# Side-chain replacements in an antibody Fv against a bacterial multi-ubiquitin domain-containing protein

The site on this bacterial multi-ubiquitin domain-containing protein posed a mixed chemical problem. Hydrophobic side chains lay among arginines, a histidine and exposed backbone groups, spread over strands, loops and a short helical stretch. Covering such a surface removes water from polar and nonpolar atoms alike, and the polar ones then need new partners.

Target sequence: MTDHTDMKEEDSGVEEVLDEIADLEEYAKLGKRPPLAKGYRIRVNGDAFVVHDPKPTGRAILTLAGLIPAEQYTLRVKLAGGKPRKVGLDEKVDLRHPGVEKFKALPRDQTEG

Starting Fv: VH: QVQLQESGPGLVKPSETLSLTCTVSGFSIDDYQWHWVRQAPGKGLEWLGVIYNPEYITYNTPFTSRLTISVDTSKNQFSLKLSSVTAADTAVYYCARMDKALLDHWGQGTLVTVSS VL: EIVLTQSPDFQSVTPKEKVTITCRASQSSDKNLHWYQQKPDQSPKLLIKHASESVSGIPSRFSGSGSGTDFTLTINSLEAEDAATYYCQQYLDLPTTFGQGTKLEIK

Co-folded model of the target and the binder:
């Protein structure tokens, strides 16, 4: 029961909450899972923001960054060592997933030939 | 051109509610986030809160129990109510537009004096 | 909450001189720090965005630098019309906060 340090939000084990903001880009560069923290520094189109919910929706991320209405944008998450993937507006993103590096948003109204 | 205009009573008695409205012209209120900022005479800028819609509102911590910010999309307006005012709430109140995290347009400001 | 401390609070300045105003954040604000100018009896006006980016319609004598916790606004060759109060603002985390202001007066 011990030594397998899986973290669950409530009582699955003991994990010390970081009393600082966890910077996602820094943890992604180290290949480490971000700890449970009071907030998470993310980057959207190069600009930094702090999110206090460890599992925000794509809509919440766009709104935080001032990219509204969110329906006018596509959001992509870049995982370290991978290609960016699309994030749905109502999709929850686990900011503590190892490798979450940064976000890119583009106007949706780009015609696809 | 985007224009913001604050309106409301310039004099409010202590313990009553300060109520202001910002009227937005030149753009749809639904497309931006809207802030209230105040400035006591001779003092610096103090952020009060931001609204996008009823589900996206944040208040500055000291004001969470007294402050309500709301939006009326049919009138292209947003509003501030600050209850239980004291002389410390005497200030020029500004409304402001946020575009991509920048407060790029401000109203002219309206002085509200809290006095018996 | 991120506290911004500006320096100096006041400065008497001579036209054509170079003026430097600093803003120190209690926590890293990355480049999410902006500068505003407020002339007497006027509303604030955005001057510099994202620490160092120019704003359309703002004279080129205004520039900004820094990231993280230490930021600087520079006025190269001050003009009389630049007498105003200057504020830094961070929008990294809510509540967004302003520095206490730096007032520039002409000698």
């Amino acid at each position: 029961m011990t030594d397998h340090t899986d973290m669950k939000e409530e009582d699955s084990g003991v994990e010390e909450v970081l009393d600082e903001i966890a910077d996602l880009e820094e943890y992604a560069k180290l290949g480490k899972r971000p700890p449970l923290a009071k907030g998470y520094r993310i980057r959207v189109n190069g600009d930094a923001f702090v999110v206090h919910d460890p599992k925000p929706t794509g809509r919440a991320i766009l709104t935080l960054a001032g990219l509204i209405p969110a329906e006018q944008y596509t959001l992509r998450v870049k995982l370290a060592g991978g290609k960016p993937r699309k994030v749905g507006l109502d999709e929850k993103v686990d900011l503590r997933h190892p490798g979450v590096e940064k976000f890119k948003a583009l106007p949706r109204d780009q015609t696809e030939g | 051109q985007v224009q913001l205009q604050e309106s409301g009573p310039g004099l409010v008695k202590p313990s009553e509610t300060l109520s202001l409205t910002c009227t937005v012209s030149g753009f749809s209120i639904d497309d931006y986030q809207w802030h209230w900022v105040r400035q006591a005479p001779g003092k610096g800028l103090e952020w009060l809160g931001v609204i996008y819609n009823p589900e996206y509102i944040t208040y500055n911590t000291p004001f969470t129990s007294r402050l309500t910010i709301s939006v009326d999309t049919s009138k292209n307006q947003f509003s501030l109510k600050l209850s239980s005012v004291t002389a410390a709430d005497t200030a020029v109140y500004y409304c402001a537009r946020m575009d991509k995290a920048l407060l790029d347009h401000w109203g002219q400001g309206t002085l509200v004096t809290v006095s018996s | 909450e991120i506290v911004l401390t500006q320096s100096p609070d006041f400065q008497s300045v001579t036209p054509k001189e170079k003026v430097t105003i600093t803003c120190r954040a209690s926590q890293s604000s990355d480049k999410n720090l902006h500068w505003y100018q407020q002339k007497p009896d006027q509303s604030p006006k955005l001057l510099i965005k994202h620490a160092s980016e120019s704003v359309s319609g703002i004279p080129s004598r205004f520039s900004g630098s820094g990231s993280g916790t230490d930021f600087t606004l520079t006025i190269n060759s001050l003009e009389a019309e630049d007498a105003a109060t200057y504020y830094c603002q961070q929008y990294l985390d809510l509540p967004t906060t302003f520095g206490q202001g730096t007032k520039l007066e002409i000698k």

All structures and outcomes here were computed rather than measured, with the effect of each replacement inferred from a predicted complex. Binder residues are labelled heavy or light, and numbering runs sequentially along each chain, without an antibody numbering scheme.

In the starting model, the light chain covered the target's strands. Light D30 formed a salt bridge with target R43, light N32 hydrogen-bonded to the backbone of target A48, and light L92 lay across target A48, F49 and V50. The heavy chain met target T63 and I68 through heavy Q33, Y52 and Y56. Each variant was built on the baseline, meaning the best design up to that point, and compared with it.

## Light S28G and light D93S

The thing to know about light S28G with light D93S is that the pair weakened the predicted interaction. Light S28, in CDR-L1, had hydrogen-bonded through its backbone to target R41. Light D93, in CDR-L3, had rested against target V50 and hydrogen-bonded to target H52.

The variant could not be placed reliably on the target, so its contacts were unknown. Glycine may have loosened the loop, and serine may have fallen short of the histidine, but the two effects could not be separated. Neither replacement was kept.

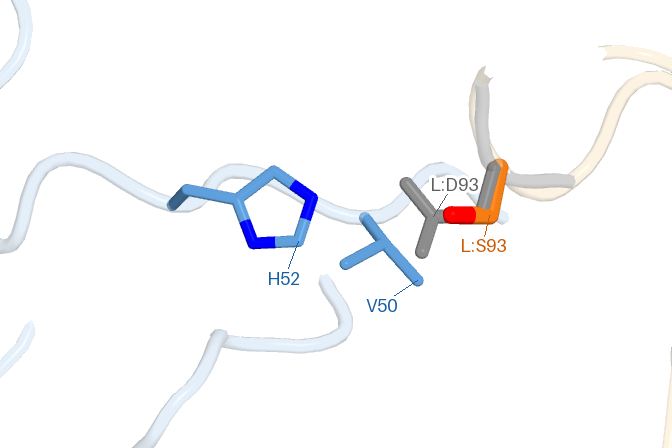
Light D93S is shown with the old side chain in gray, the new one in orange, and target V50 and H52 in blue. Here and below, any dashes link polar atoms that lie close in one sampled model; the text goes by what most predictions agree on, which may be fewer bonds.

## Light D93T

The light D93T variant was predicted to engage the target far less strongly than the baseline did, and its binding geometry was uncertain. Threonine can hydrogen-bond, but it lacks aspartate's charge and branches close to the backbone. The loss suggested that a small polar residue was not enough beside target V50 and H52, and that the carboxylate's charge or shape mattered.

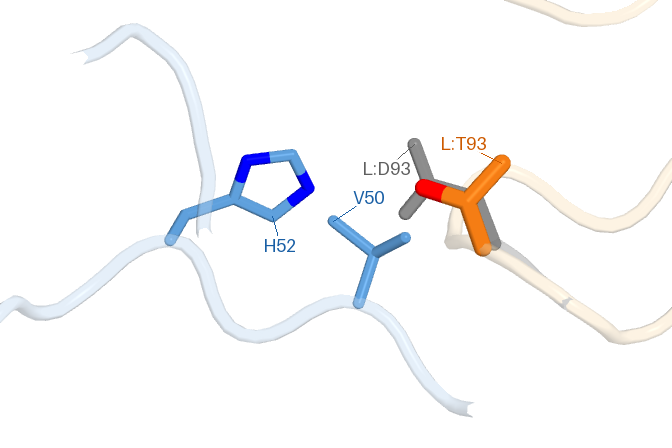
Light D93T is shown beside target V50 and H52.

## Heavy Y52R

Within the binder, heavy Y52R sharply decreased the computed affinity. This CDR-H2 tyrosine had packed against target I68, a hydrophobic loop residue. No dependable complex emerged with arginine, whose flexible, charged side chain was probably a poor substitute for a flat ring against isoleucine. The tyrosine stayed.

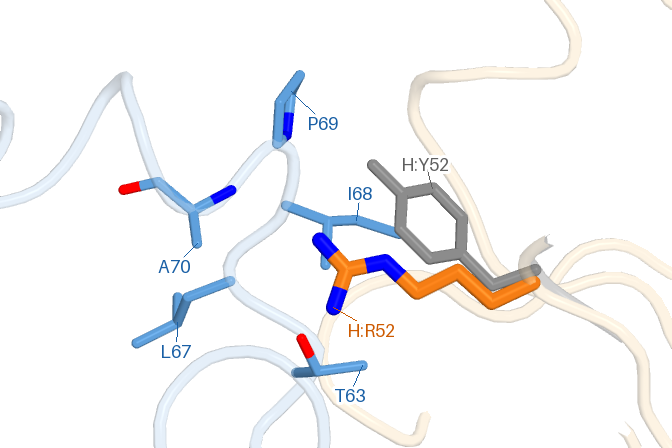
Heavy Y52R is laid onto the earlier design's pose, near target T63, L67, I68 and P69.

## Light S28L

Applied to the baseline, light S28L disfavored binding in the prediction and left the variant's contacts unresolved. The serine's hydrogen bond to target R41 came from its backbone, which leucine also has, so that contact alone did not explain the loss. A small polar side chain may simply have suited this part of CDR-L1 better than a bulky, greasy one.

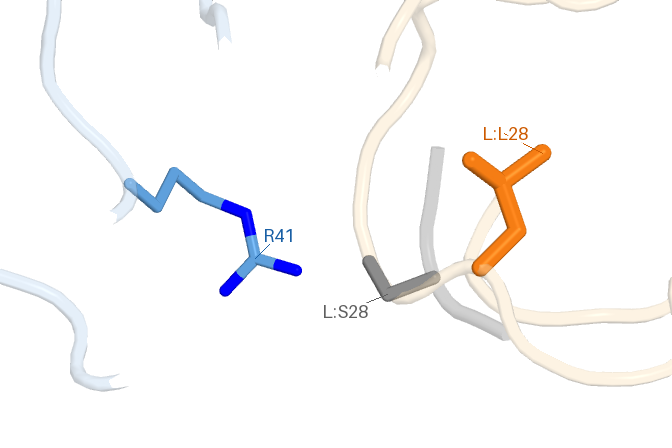
Light S28L is shown with target R41.

## Light S29V

For the light S29V variant, predicted affinity rose relative to the baseline. Neither serine nor valine made a persistent contact with the target, so the interface offered no direct explanation.

This CDR-L1 position lay between light S28 and D30, both of which met target arginines. In many light chains its side chain points inward and anchors the loop, so valine may have steadied its neighbours. Light S29V was carried forward.

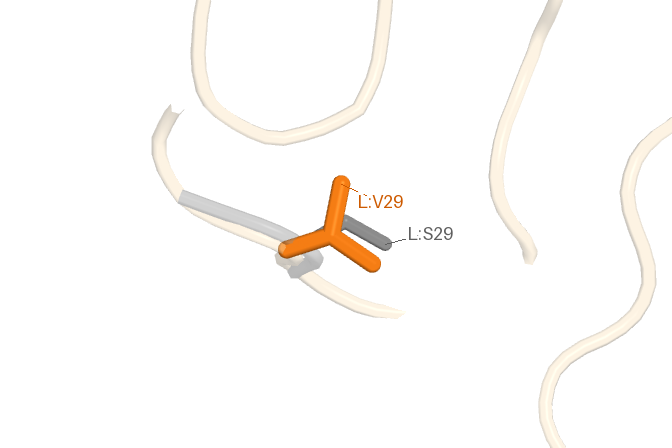
Light S29V is shown with no target residue close enough to be drawn.

## Heavy Y52S

When the binder carried heavy Y52S, its expected affinity fell steeply, and the model settled on no clear arrangement. Serine retained a hydroxyl but removed the ring that had covered target I68. With both a long charged residue and a small polar one faring badly here, the likeliest common cause was the loss of aromatic packing.

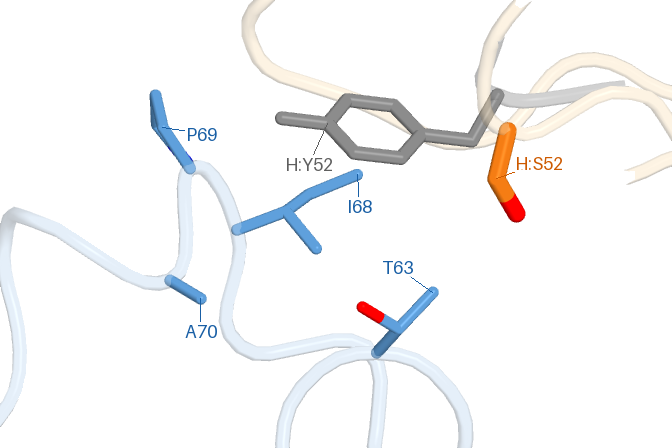
Heavy Y52S is laid onto the earlier design's pose, near target T63, I68, P69 and A70.

## Heavy Y56H and light D93L

The main point about heavy Y56H with light D93L is that together they greatly weakened the modelled interaction. Heavy Y56, in CDR-H2, had leaned on target T63 in the helix, while light D93 had contacted target V50 and H52.

The new contacts could not be established. Histidine offers a smaller, more polar ring, and a leucine side chain cannot hydrogen-bond, so either replacement could have been responsible. Both were dropped.

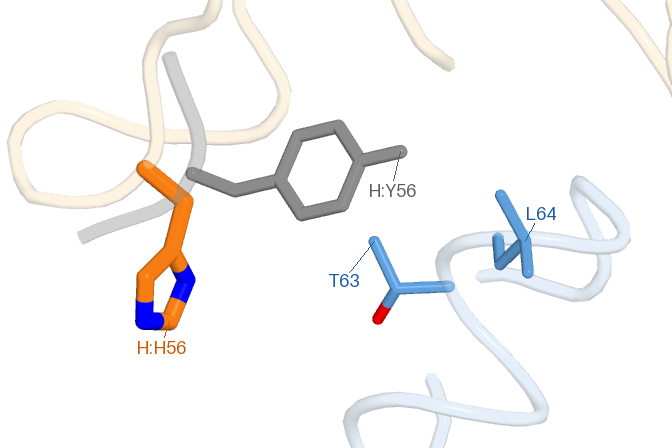
Heavy Y56H is laid onto the earlier design's pose, beside target T63 and L64.

## Light D30G

The light D30G variant engaged the target far less strongly in the prediction than the baseline did. The CDR-L1 aspartate had formed a salt bridge with target R43 and packed against target A48, although it also sat near the like charge of target D23.

Glycine removed the attraction, the packing and the possible repulsion together, and gave no trustworthy complex. Any electrostatic relief was apparently outweighed by the lost contacts or by added loop flexibility.

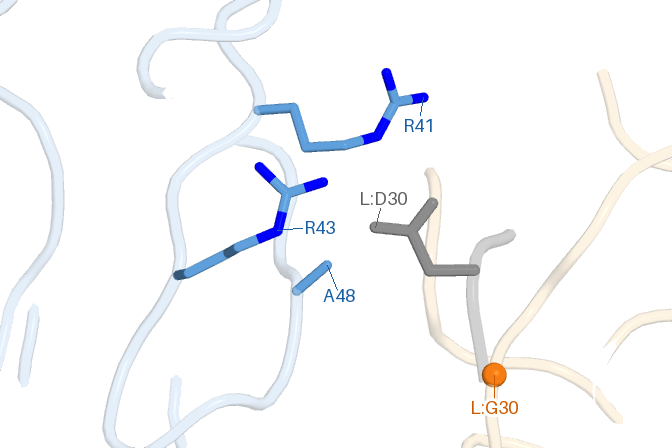
Light D30G is shown with target R41, R43 and A48.

## Heavy K100Q

Within CDR-H3, heavy K100Q greatly decreased the binder's predicted affinity. The lysine had only grazed target A65, G66, L67 and Y73, and the glutamine variant's position was uncertain, so the contacts did not account for so large a loss. One possibility was that the positive charge interacted favorably with backbone carbonyls near the end of the target helix. The lysine was retained.

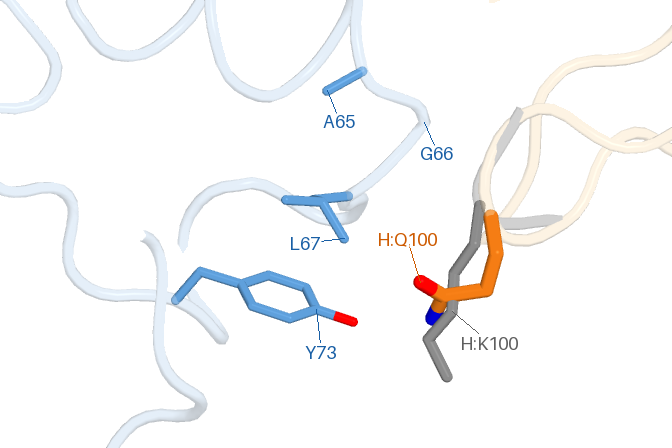
Heavy K100Q is laid onto the earlier design's pose, near target A65, G66, L67 and Y73.

## Heavy Y56Q

Applied alone to the baseline, heavy Y56Q strongly disfavored computed binding. Glutamine has hydrogen-bonding groups but no broad ring to lay against target T63. Its own contacts could not be read with confidence, but the result suggested that this position relied on the tyrosine's size and flat surface.

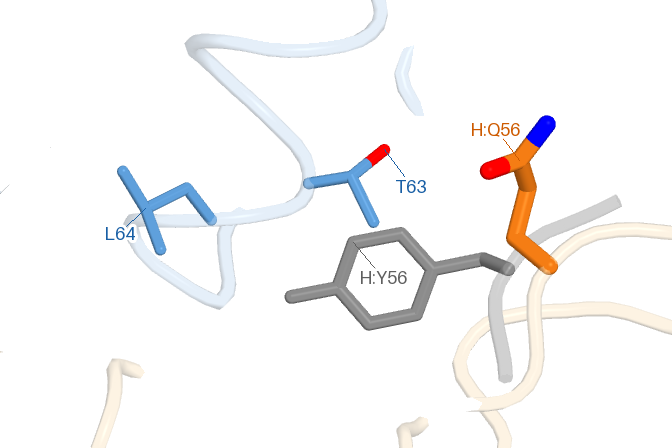
Heavy Y56Q is laid onto the earlier design's pose, beside target T63 and L64.

## Light Y91V

For the light Y91V variant, modelled affinity fell far below the baseline's, and no reliable placement was found. This CDR-L3 tyrosine had made only glancing contact with target A48, F49 and L64, which hardly explained the size of the drop. The short, branched valine may have left a gap at the interface or disturbed the loop carrying light L92 and D93.

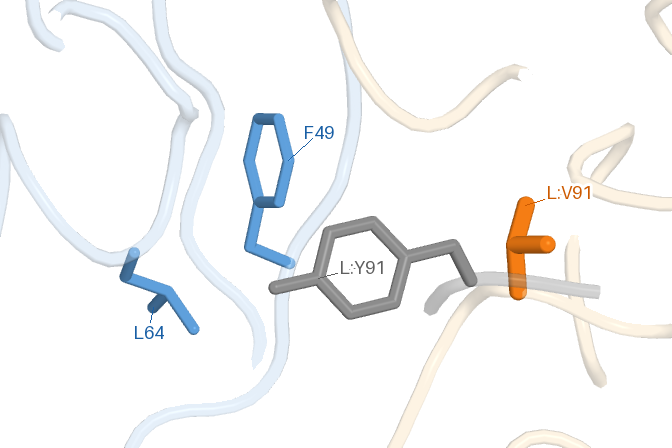
Light Y91V is shown with target F49 and L64.

## Heavy Y56L and light D93F

With heavy Y56L and light D93F in the binder, expected affinity fell sharply. Leucine replaced the ring against target T63, and phenylalanine put a bulky nonpolar group where aspartate had hydrogen-bonded to target H52. The resulting complex was too uncertain to interpret, and the loss could not be assigned to either replacement. The baseline still differed from the start only by light S29V.

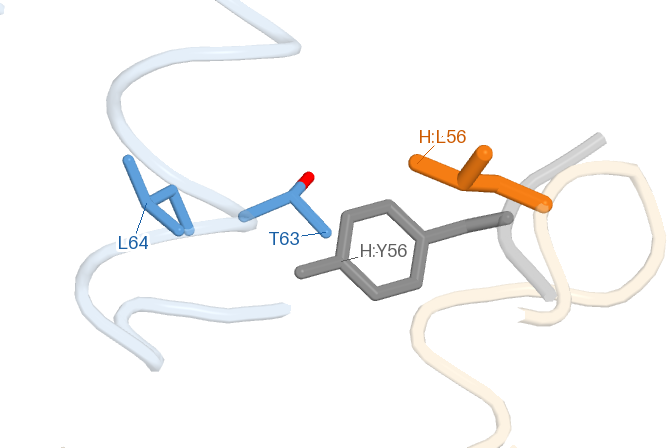
Heavy Y56L is laid onto the earlier design's pose, beside target T63 and L64.

## Heavy A101G and light Q27Y

The thing to know about heavy A101G with light Q27Y is that the pair strengthened the predicted interaction. Heavy A101, in CDR-H3, had packed against target F49, whereas glycine made no lasting contact. In CDR-L1, light Q27 had only brushed target I21, and the tyrosine now packed against it.

An aromatic ring on a loop isoleucine was a plausible source of the gain, but glycine might also have let CDR-H3 settle more comfortably. Neither was tested alone, and both entered the baseline.

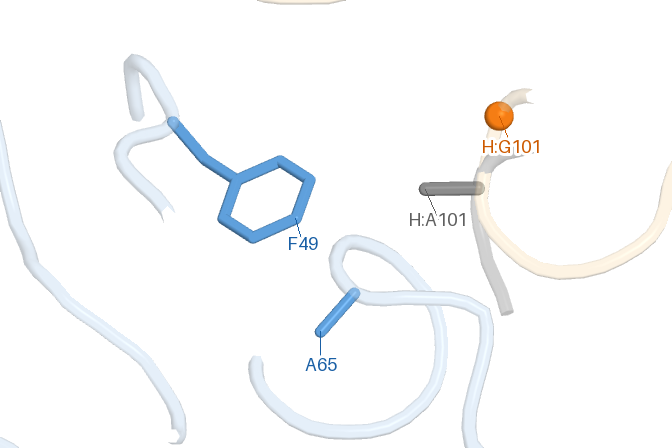
Heavy A101G is shown with target F49 and A65.

## Light L92M and light D93H

The variant with light L92M and light D93H was computed to engage the target far less strongly than the baseline did. Light L92 had covered target A48, F49 and V50 and made a backbone-to-backbone hydrogen bond with that valine. Next to it, light D93 had met target V50 and H52.

No credible binding geometry remained. The more flexible methionine may have fitted the strand less snugly, or the missing carboxylate may have been enough, since every variant lacking it had lost ground. Neither replacement was kept.

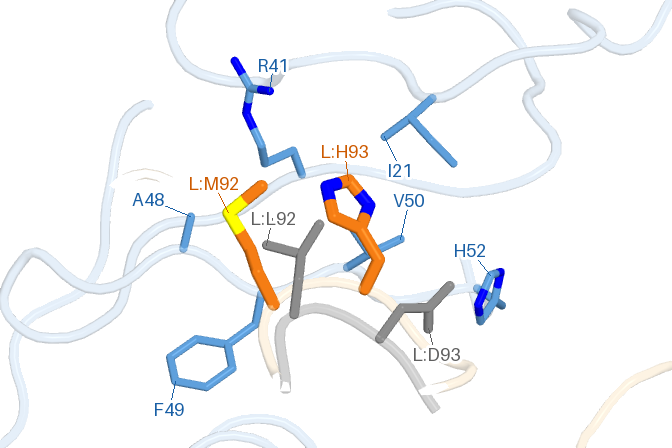
Light L92M and D93H are shown with target residues including A48, F49, V50 and H52.

## Light Y91R

Within the binder, light Y91R greatly increased predicted affinity. In the baseline, the tyrosine had only skimmed target F49 and L64. Arginine instead hydrogen-bonded to the backbone of target L64, in the helix.

Carbonyls near the end of a helix often lack partners within it, and arginine offers a positively charged donor on a long side chain. That combination probably explained why it improved on tyrosine where the short, nonpolar valine had not. Light Y91R was carried forward.

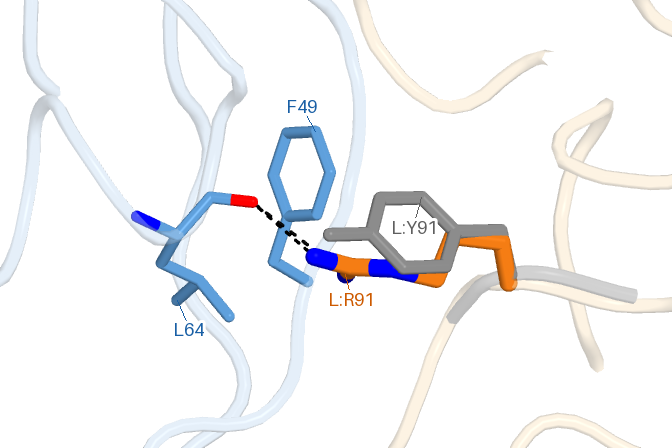
Light Y91R is shown with target F49 and L64.

## Light D30N

Applied to this baseline, light D30N strongly disfavored predicted binding and left the complex poorly defined. The aspartate had still paired with target R43 and rested against target A48. Asparagine is nearly the same size but cannot form a salt bridge, so this was a cleaner comparison than glycine. Together, the two variants pointed to the negative charge as the important feature, and the aspartate stayed.

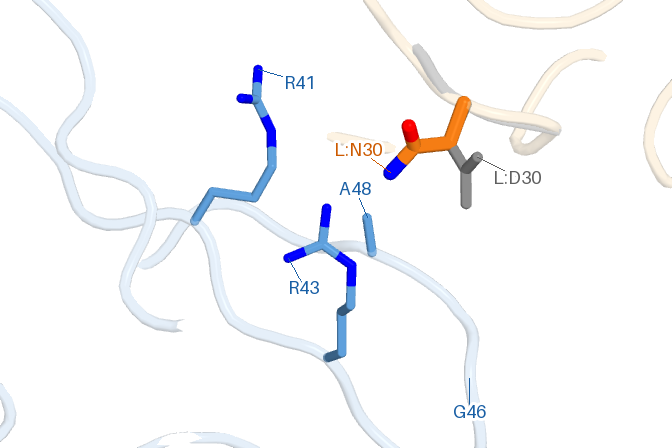
Light D30N is shown with target R41, R43, G46 and A48.

## The design with light Q27Y, S29V and Y91R and heavy A101G

The best design carried these four replacements. It was predicted to bind far better than the starting Fv, and its interface was modelled with confidence.

Final Fv: VH: QVQLQESGPGLVKPSETLSLTCTVSGFSIDDYQWHWVRQAPGKGLEWLGVIYNPEYITYNTPFTSRLTISVDTSKNQFSLKLSSVTAADTAVYYCARMDKGLLDHWGQGTLVTVSS VL: EIVLTQSPDFQSVTPKEKVTITCRASYSVDKNLHWYQQKPDQSPKLLIKHASESVSGIPSRFSGSGSGTDFTLTINSLEAEDAATYYCQQRLDLPTTFGQGTKLEIK

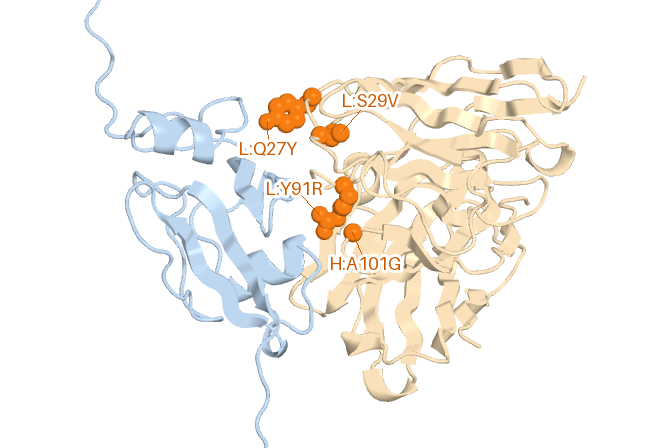
The whole final complex is shown with the target in pale blue, the binder in pale orange, and the side chains that differ from the start as orange spheres.

## What this target wanted from a binder

Along the strands, the predictions favored aspartate at light 30 to pair with target R43, and aspartate at light 93 beside target V50 and H52. Leucine at light 92 supplied hydrophobic packing and a backbone hydrogen bond, although it was never replaced alone. Light N32 and heavy Q33 also bonded to the target backbone, but went untested.

Around the helix and the following loop, the predictions favored tyrosines at heavy 52 and 56 against target I68 and T63, lysine at heavy 100, and arginine at light 91 to reach the backbone of target L64. In CDR-L1 they preferred serine at light 28 and valine at light 29. Tyrosine at light 27, against target I21, was favored in combination with glycine at heavy 101.

The replacements to avoid, by these predictions, were those that removed either carboxylate, took the rings from CDR-H2, neutralized heavy 100, or put leucine at light 28 or a short nonpolar side chain at light 91.